The target was an endonuclease, or possibly one domain of it: MMSDNPIGADNQQESLSPEWVVGFVDGEGCFFVGVNRQPTMKVGWQVLPEFRVVQHQRDVALLEQLREFFGCGQITVNHGDRKELRIRGLKELSERVVPFFKANPLRTVKRSSFDCFAEVIRIMQRGDHLTSEGLTRIRELAGRMNRGSQNPQRPYAGSPT

The starting binder was a 124-residue nanobody: QVQLVESGGGSVQAGGSLRLSCAASGSLSSFKSLAWFRQAPGKGREGVAVIWRSGYYADAVKGRFTISQDNAKNTLYLQMNSLKPEDTAMYYCAAFLVPLTITTLNKLLDLAYWGQGTQVTVSS

This is the structural model for those sequences.
Amino acid sequence: MMSDNPIGADNQQESLSPEWVVGFVDGEGCFFVGVNRQPTMKVGWQVLPEFRVVQHQRDVALLEQLREFFGCGQITVNHGDRKELRIRGLKELSERVVPFFKANPLRTVKRSSFDCFAEVIRIMQRGDHLTSEGLTRIRELAGRMNRGSQNPQRPYAGSPT
Amino acid sequence: QVQLVESGGGSVQAGGSLRLSCAASGSLSSFKSLAWFRQAPGKGREGVAVIWRSGYYADAVKGRFTISQDNAKNTLYLQMNSLKPEDTAMYYCAAFLVPLTITTLNKLLDLAYWGQGTQVTVSS
């Protein structure tokens, strides 16, 4: 067996470090929770959590490195000349994305968005998103993420409908 | 699902060397971080070394221990040189689905796949 590549120094010149990924996601990553009407579900709504990174297509190699880093996700066209890495599955988010950022906390206000996201994932792992009470909690968490604050209890000034 | 089995422990005099092995029933390449932990009697389990692309080490073992992986043999190793009595502990192999460093390993202990451990005893 000749061609084994030992894990170590020869591979690290192309790899992303955990610290670099935290800093990059602090600036460029997006944690999102969709709550979409779905009449076929008993509660009438589907919860769709997602982690995204969008980059210009010339930087698709970075998206590939991030996919390899997390070990999951799909790279697709976003719009025009932009590509995105999407991680959407509850299994992948709960096993790979959430644990990573729990161990390596974000430093900006995005940490509070992540904390809300992680709680939504926890609610979904219990199946509680399939109850009215759990869905109500998820909507509150998603609303706090959209305002970008750890304390999002104030309504939007001049809020549109 | 995956099973990890450590071997290579034993008794050695201070200054000696041992090489620990961790054989896996499933492919180790499916994990992001592979690590060795140790637990001395009456103490908590502590990370010793982790490999993800590069090896990272606890300060107490840096320069003396080397973590490595052989994918053909589906085996993780810990080469332990210049052993000291304070290295006496039960040593455990662990595998994680996320990239971790030596400073973050302890935050995800409940998500690791664990071996059963192998005893290392270093006498003065």
């Amino acid at each position: 067996m000749m061609s084994d590549n030992p894990i170590g120094a020869d591979n690290q010149q192309e790899s992303l470090s955990p610290e670099w990924v935290v800093g990059f996601v602090d600036g460029e990553g997006c944690f999102f929770v969709g709550v979409n009407r779905q009449p076929t579900m008993k509660v009438g709504w589907q919860v769709l959590p997602e982690f995204r990174v969008v980059q210009h297509q010339r930087d698709v190699a970075l998206l590939e490195q991030l996919r390899e880093f997390f070990g999951c996700g799909q790279i697709t066209v976003n719009h025009g000349d932009r590509k995105e890495l999407r991680i959407r599955g509850l299994k992948e988010l709960s096993e790979r994305v959430v644990p990573f950022f729990k161990a390596n906390p974000l430093r900006t206000v995005k940490r509070s968005s992540f904390d809300c996201f992680a709680e939504v994932i926890r609610i979904m792992q219990r199946g509680d998103h399939l109850t009215s009470e759990g869905l109500t909690r998820i909507r509150e968490l998603a609303g706090r993420m959209n305002r970008g604050s750890q304390n999002p209890q104030r309504p939007y000034a001049g809020s549109p409908t | 699902q995956v099973q990890l089995v450590e071997s290579g422990g034993g008794s050695v005099q201070a200054g000696g060397s041992l090489r620990l092995s961790c054989a896996a029933s499933g492919s180790l390449s499916s994990f992001k971080s592979l690590a060795w932990f140790r637990q001395a009697p009456g103490k908590g389990r502590e990370g010793v070394a982790v490999i993800w692309r590069s090896g990272y080490y606890a300060d107490a073992v840096k320069g003396r221990f080397t973590i490595s992986q052989d994918n053909a043999k589906n085996t993780l190793y810990l080469q332990m040189n210049s052993l000291k009595p304070e290295d006496t502990a039960m040593y455990y192999c662990a595998a994680f689905l996320v990239p971790l460093t030596i400073t973050t390993l302890n935050k995800l202990l409940d998500l690791a796949y664990w071996g059963q451990g192998t005893q290392v005893t270093v006498s003065s």

The site was largely helical. On the target it ran from Ser15, Leu16 and Pro18, past Glu68 and Phe69, to the stretch between Glu95 and Ala103. The nanobody's CDR1 and CDR2 loops met the region around Ser15 and Glu68, while CDR3 lay across Pro18, Phe69 and the Glu95 helix. Numbering is sequential along each chain and follows no antibody scheme.

All structures and binding effects described here were inferred by computation, not observed in experiments. Each mutant was made from and compared with the parent sequence, meaning the best design up to that point.

The first mutant was Lys32Asp/Leu97Gln. In CDR1, Lys32 had formed a salt bridge with target Glu68 and a hydrogen bond to its backbone. In CDR3, Leu97 had packed against target Glu95 and Arg96, with a backbone hydrogen bond to the latter. Predicted affinity decreased sharply, and no reliable pose emerged. Aspartate would face a like charge at Glu68 and glutamine would offer less nonpolar surface, so either could have been responsible.

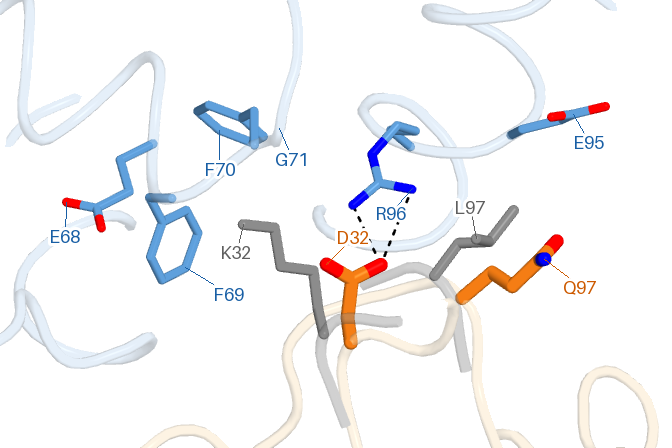
Lys32Asp/Leu97Gln near target Glu68, Glu95 and Arg96, with old side chains in gray, new ones in orange and target residues in blue. Each close-up shows one of several predicted models, with close polar atoms joined by dashes; a bond that most other predictions lack is treated as absent in the text.

Leu111Tyr/Tyr113Arg changed the end of CDR3, where Leu111 had rested on target Pro99 and Tyr113 had no steady contact. The pair was predicted to strengthen binding and became the parent sequence. Tyr111 kept the Pro99 contact and also packed against and hydrogen-bonded to target Lys102, while Arg113 grazed Glu95. The added reach may have outweighed contacts lost between binder Trp52 and target Leu16, and between binder Thr101 and target Pro18, though neither substitution was tested alone.

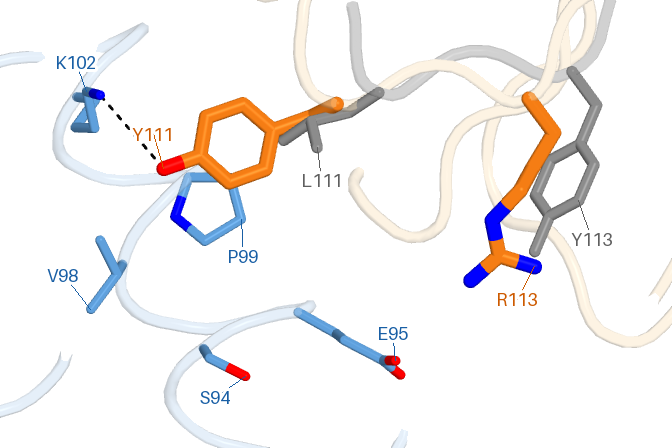
Leu111Tyr/Tyr113Arg beside target Glu95, Pro99 and Lys102.

Lys32Arg exchanged the lysine paired with target Glu68 for another basic residue. This mutant scored above the parent sequence and replaced it. In a shifted pose, Arg32 kept the salt bridge and hydrogen-bonded to the backbones of both Glu68 and Phe69. Its broad guanidinium group, rich in hydrogen-bond donors, probably suited these carbonyls. That apparently offset its closeness to the positive target Arg96 and some lost packing by binder Trp52 and Val98.

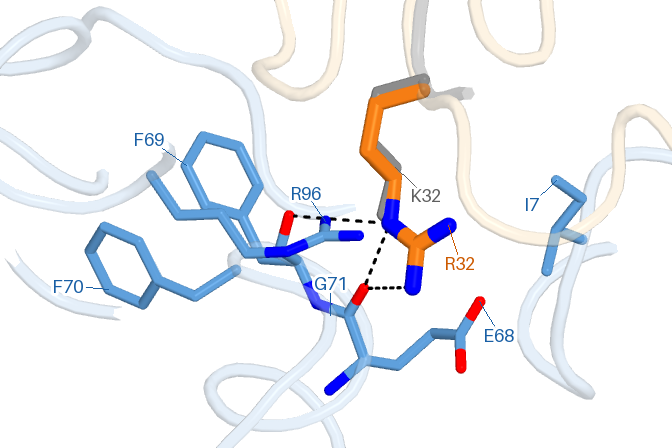
Lys32Arg among target Glu68, Phe69 and Arg96.

In CDR2, Arg53Gly/Tyr56Gln altered an arginine that by then only packed on target Ser15, and a tyrosine with no steady contact. Predicted affinity increased, and both substitutions were carried forward. Gly53 just brushed Ser15, Gln56 made no steady contact, and binder Arg32 lost its bond to the Phe69 backbone. Binder Trp52, however, now packed on target Ser15 and Phe69 and hydrogen-bonded to the Leu16 backbone. Removing the neighboring side chain may have let the tryptophan settle in.

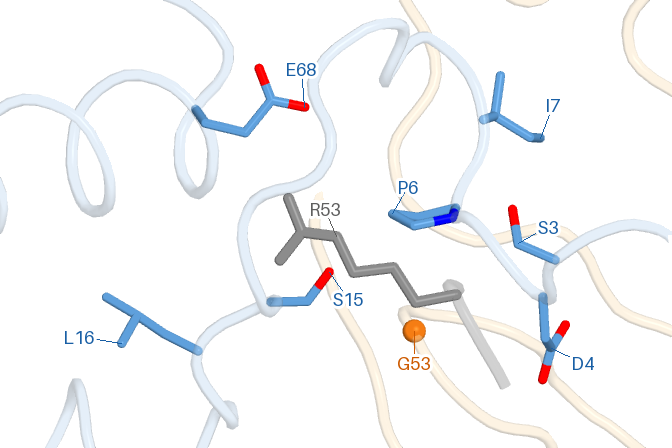
Arg53Gly near target Ser15, Leu16 and Glu68.

Gly53Tyr/Leu108Trp placed aromatic rings at the glycine beside target Ser15 and at a CDR3 leucine that had packed on target Pro99 and Ala103. The mutant was expected to reduce affinity greatly. Each new residue touched the same partners as the old one, but the pose moved and binder Lys107 lost its packing and hydrogen bond with Ala103. One or both rings may have been too bulky for the original fit.

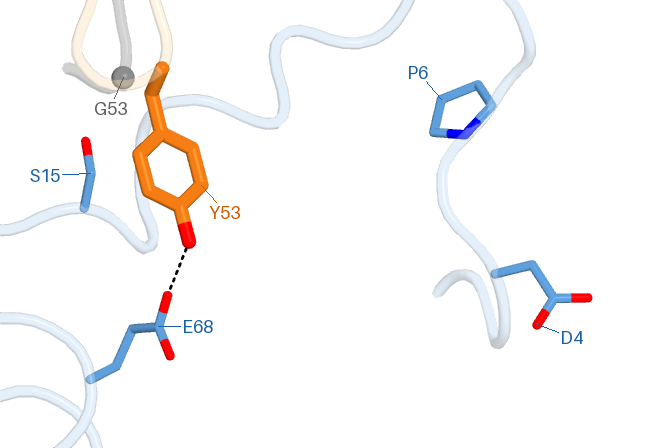
Gly53Tyr beside target Ser15 and Glu68.

Gly53Arg/Tyr111Pro returned arginine to the position by target Ser15 and replaced the tyrosine lying on target Pro99. It scored below the parent sequence. Arg53 packed on Ser15 and formed a salt bridge with Glu68, but Pro111 made no steady contact. As the pose shifted, binder Trp52 lost Ser15 and Leu16, and Lys107 lost its hydrogen bond to Ala103. The new salt bridge seemingly could not make up for these losses.

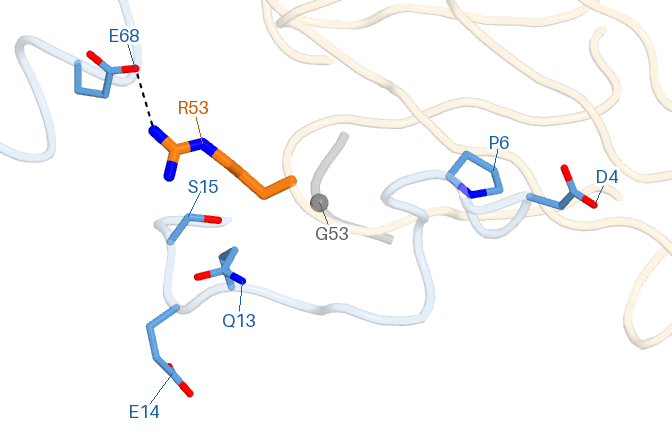
Gly53Arg with target Ser15 and Glu68.

Next came Leu28Tyr/Pro99Leu. Leu28 in CDR1 had no steady contact, whereas the binder's Pro99 had packed on target Phe69. Binding was predicted to weaken severely, and the complex could not be modelled with confidence. Proline both restrains a loop and packs well against aromatic rings, so its loss was the likelier cause, although Tyr28 could not be excluded.

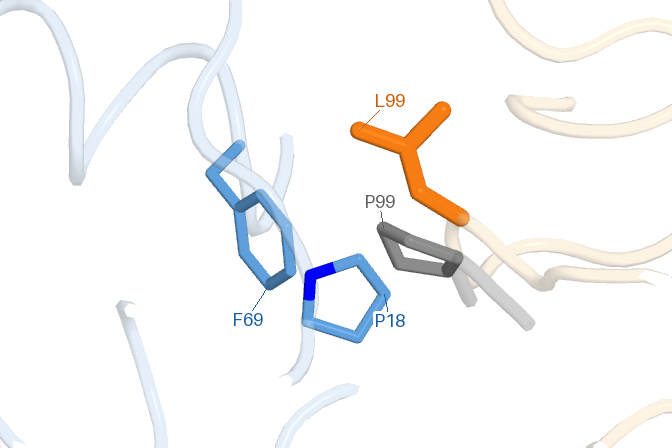
Binder Pro99Leu near target Pro18 and Phe69.

Ser29Tyr/Tyr111Gln combined a CDR1 position lacking steady contacts with the tyrosine whose remaining partner was target Pro99. Predicted affinity was essentially unchanged, and the parent sequence was kept. Tyr29 found no partner, and Gln111 still packed on Pro99. This suggested that position 111 could do without a ring if its side chain still reached the helix.

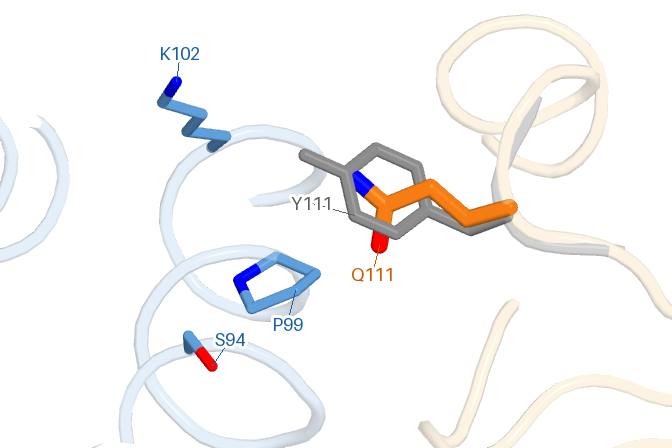
Tyr111Gln beside target Pro99 and Lys102.

Phe31Trp/Arg32His changed adjacent CDR1 residues. Phe31 had no steady contact, while Arg32 had bonded to the target's Glu68 backbone and lay near Arg96. The mutant scored far below the parent sequence. Trp31 gained no partner, and His32 bonded to the Glu68 and Phe69 backbones in a shifted pose. Despite some new contacts elsewhere, binder Ser30 lost its backbone bond to target Arg96, and Trp52 lost Ser15 and Leu16. The shorter, mostly neutral histidine may have drawn the binder out of position, or the larger tryptophan may have disturbed the loop.

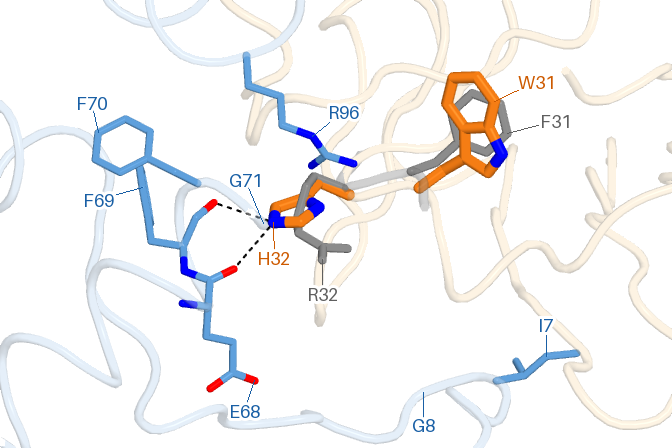
Phe31Trp/Arg32His near target Glu68, Phe69 and Arg96.

Gly53Ile/Thr101Ile introduced isoleucine at the glycine skirting target Ser15 and at a CDR3 threonine that had packed on target Pro18. Predicted affinity decreased. Ile53 packed on Ser15, Ile101 reached both Pro18 and Glu19, and binder Val98 picked up target Pro99. These gains did not explain the result, though a nonpolar group against charged Glu19, or lost flexibility at position 53, could have carried a cost.

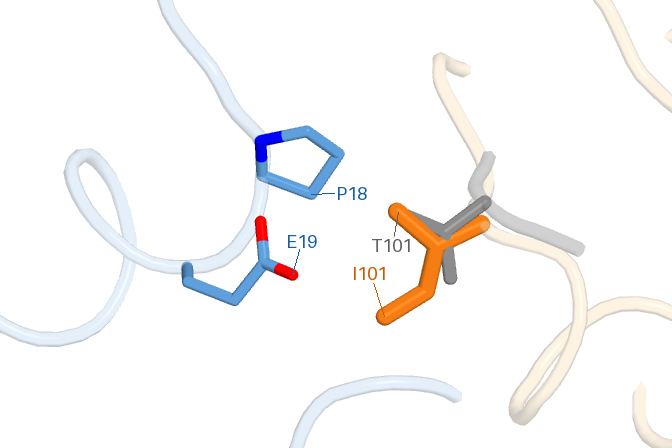
Thr101Ile against target Pro18 and Glu19.

Ser29Arg put a positive charge at a CDR1 position with no steady target contact. It scored about level with the parent sequence and was not adopted. The arginine also found no lasting partner, consistent with a position outside the working interface.

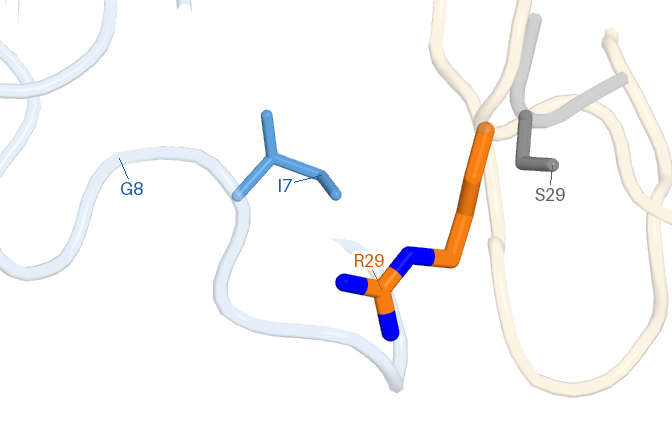
Ser29Arg near target Ile7 and Gly8.

Arg32Asn/Thr101Tyr replaced the arginine bonded to the target's Glu68 backbone and the threonine on target Pro18. A large reduction in affinity was expected. Asn32 bonded to the Phe69 backbone and Arg96 instead, while Tyr101 packed on Pro18 and Glu19 and hydrogen-bonded to Glu19. The pose shifted, adding contacts elsewhere but breaking the bond from binder Trp52 to target Leu16. Losing the long cation near Glu68, or crowding at position 101, may have outweighed the additions.

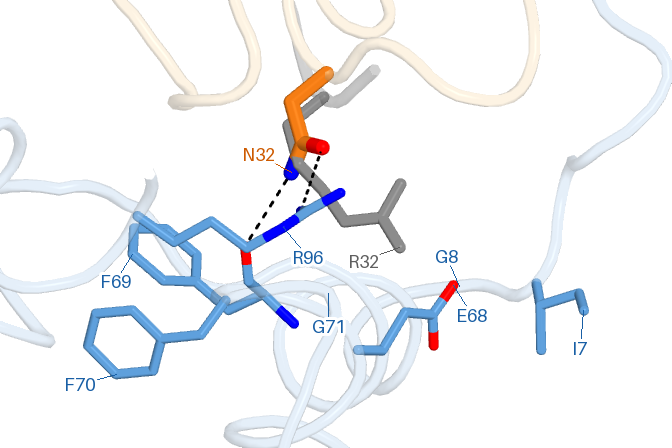
Arg32Asn among target Glu68, Phe69 and Arg96.

Ser30Asn altered a CDR1 residue whose backbone hydrogen-bonded to target Arg96. No appreciable change in binding was predicted, so the serine stayed. Asn30 made the same bond, presumably because a main-chain interaction depends little on the side chain.

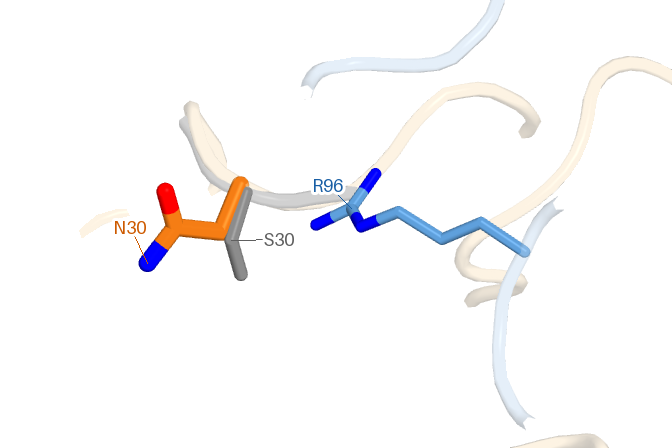
Ser30Asn beside target Arg96.

Phe31Tyr added a hydroxyl to a CDR1 ring that had no steady contact with the target. Predicted affinity held steady, and the parent sequence stood. Tyr31 likewise made no steady contact, so the hydroxyl apparently had nothing to contribute.

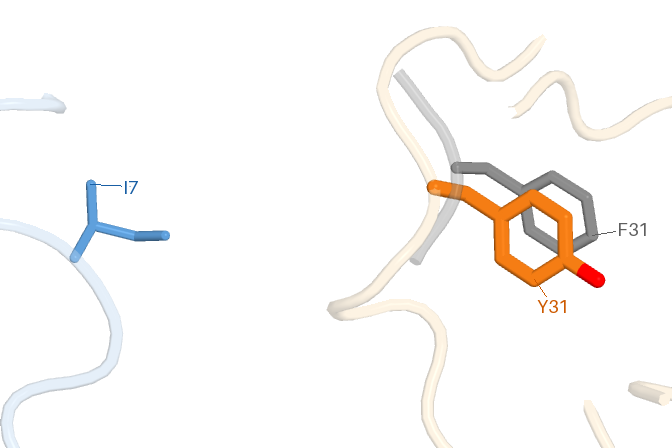
Phe31Tyr near target Ile7.

In Ser29Tyr/Ser33Phe, neither CDR1 serine had been in steady contact with the target. The pair was predicted to weaken binding greatly. Neither ring found a partner, but the pose moved, separating binder Ser30 and Arg32 from target Arg96, and binder Trp52 from target Ser15. Since Tyr29 had been tolerated in an earlier mutant, Phe33 was the likelier cause, perhaps by crowding the binder's own loops.

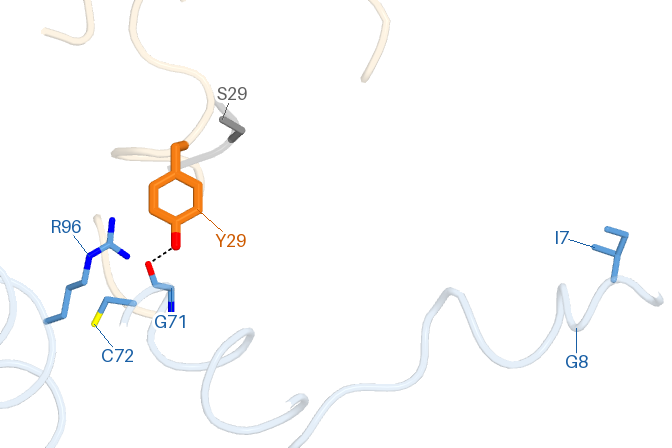
Ser29Tyr near target Ile7, Gly71 and Arg96.

Leu34Val/Ile51Val shortened hydrophobic residues in CDR1 and CDR2, neither of which steadily touched the target. The mutant scored much like the parent sequence and was set aside. The valines made no steady contacts either, and such conservative changes probably left the loops intact.

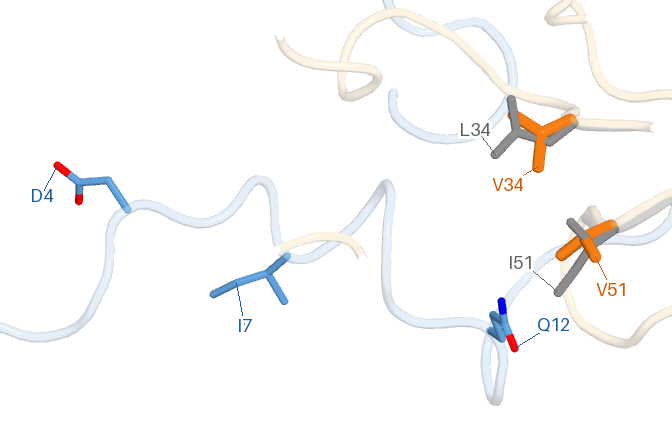
Leu34Val/Ile51Val with target Asp4, Ile7 and Gln12.

Leu34Ile/Leu100Glu paired the same CDR1 position with a CDR3 leucine that had lightly touched target Pro18, Ala103 and Asn104. Predicted affinity decreased steeply, with no dependable pose. Because position 34 had accepted valine, the glutamate was the stronger suspect. Burying a charge beside proline and alanine would be costly, even where the original contact was light.

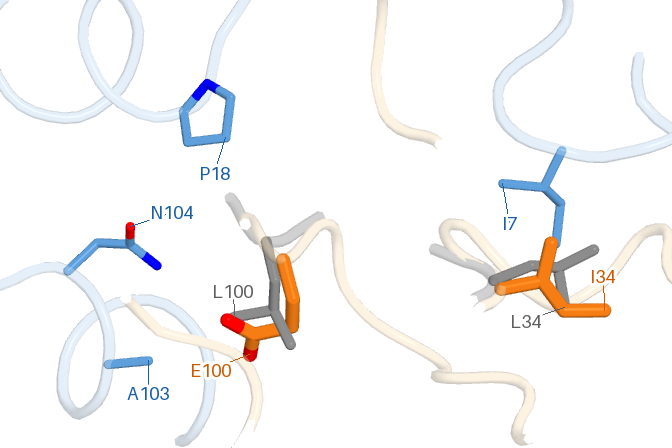
Leu34Ile/Leu100Glu with target Pro18, Ala103 and Asn104.

Arg32Tyr/Ser33Met replaced the arginine at the target's Glu68 backbone and its neighbor, which had no steady contact. This was expected to reduce affinity drastically, and no credible binding pose was found. The mutant both removed the positive charge at position 32 and enlarged position 33. Each kind of change had appeared in low-scoring mutants before, and their effects could not be separated here.

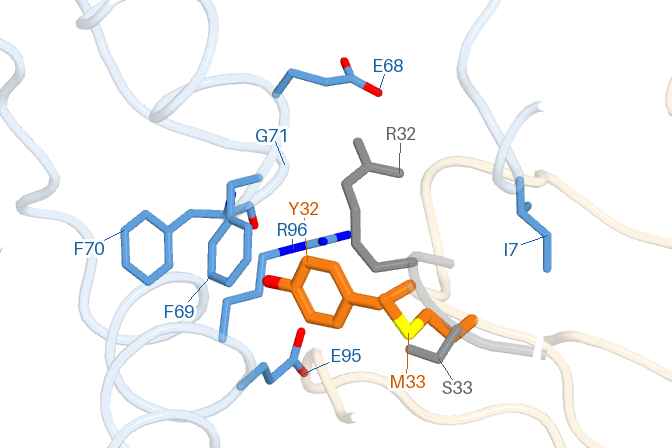
Arg32Tyr/Ser33Met laid onto the parent sequence's pose, near target Glu68, Phe69 and Arg96.

The best design overall was therefore Lys32Arg/Arg53Gly/Tyr56Gln/Leu111Tyr/Tyr113Arg. It scored far above the starting nanobody, and its interface was modelled with confidence.

Its sequence was: QVQLVESGGGSVQAGGSLRLSCAASGSLSSFRSLAWFRQAPGKGREGVAVIWGSGQYADAVKGRFTISQDNAKNTLYLQMNSLKPEDTAMYYCAAFLVPLTITTLNKLLDYARWGQGTQVTVSS

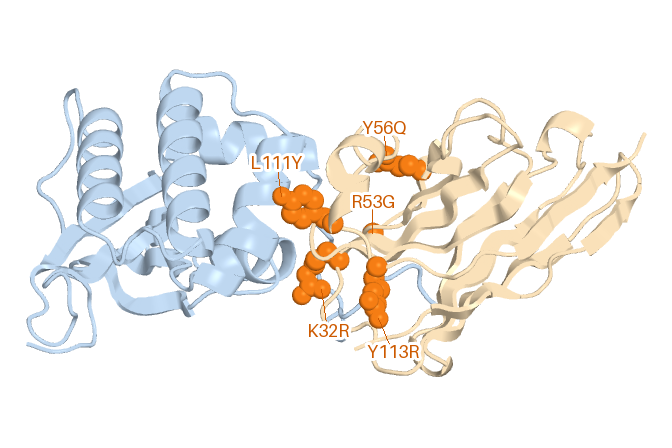
The whole final complex, with the target in pale blue, the binder in pale orange and side chains that differ from the start as orange spheres.

For this target, the predictions favored a long, positively charged hydrogen-bond donor at binder position 32, facing the target's Glu68. Arginine scored above lysine, the only gain traced to a single substitution. They also favored glycine at position 53, beside a Trp52 able to reach target Ser15, Leu16 and Phe69.

CDR3 carried the rest, largely through nonpolar packing. Binder Leu97 and Val98 covered target Glu95, Arg96 and Phe100, binder Pro99 met target Phe69, and the small Thr101 met target Pro18. Binder Lys107 and Leu108 held target Ala103, and Leu108 shared target Pro99 with position 111, where tyrosine or glutamine served. Binder Ser30 needed only its backbone to engage target Arg96, and position 29 accepted very different side chains.

Changes to avoid, with the caution that each was seen only in a double mutant, were acidic or neutral residues at binder position 32, larger ones at 33, 53, 101 or 108, polar or charged ones at 97 or 100, and the removal of proline at 99 or its introduction at 111. Extra contacts were no guarantee of higher predicted affinity, particularly when they came with a shift that loosened the binder's Trp52 or Lys107 from the target.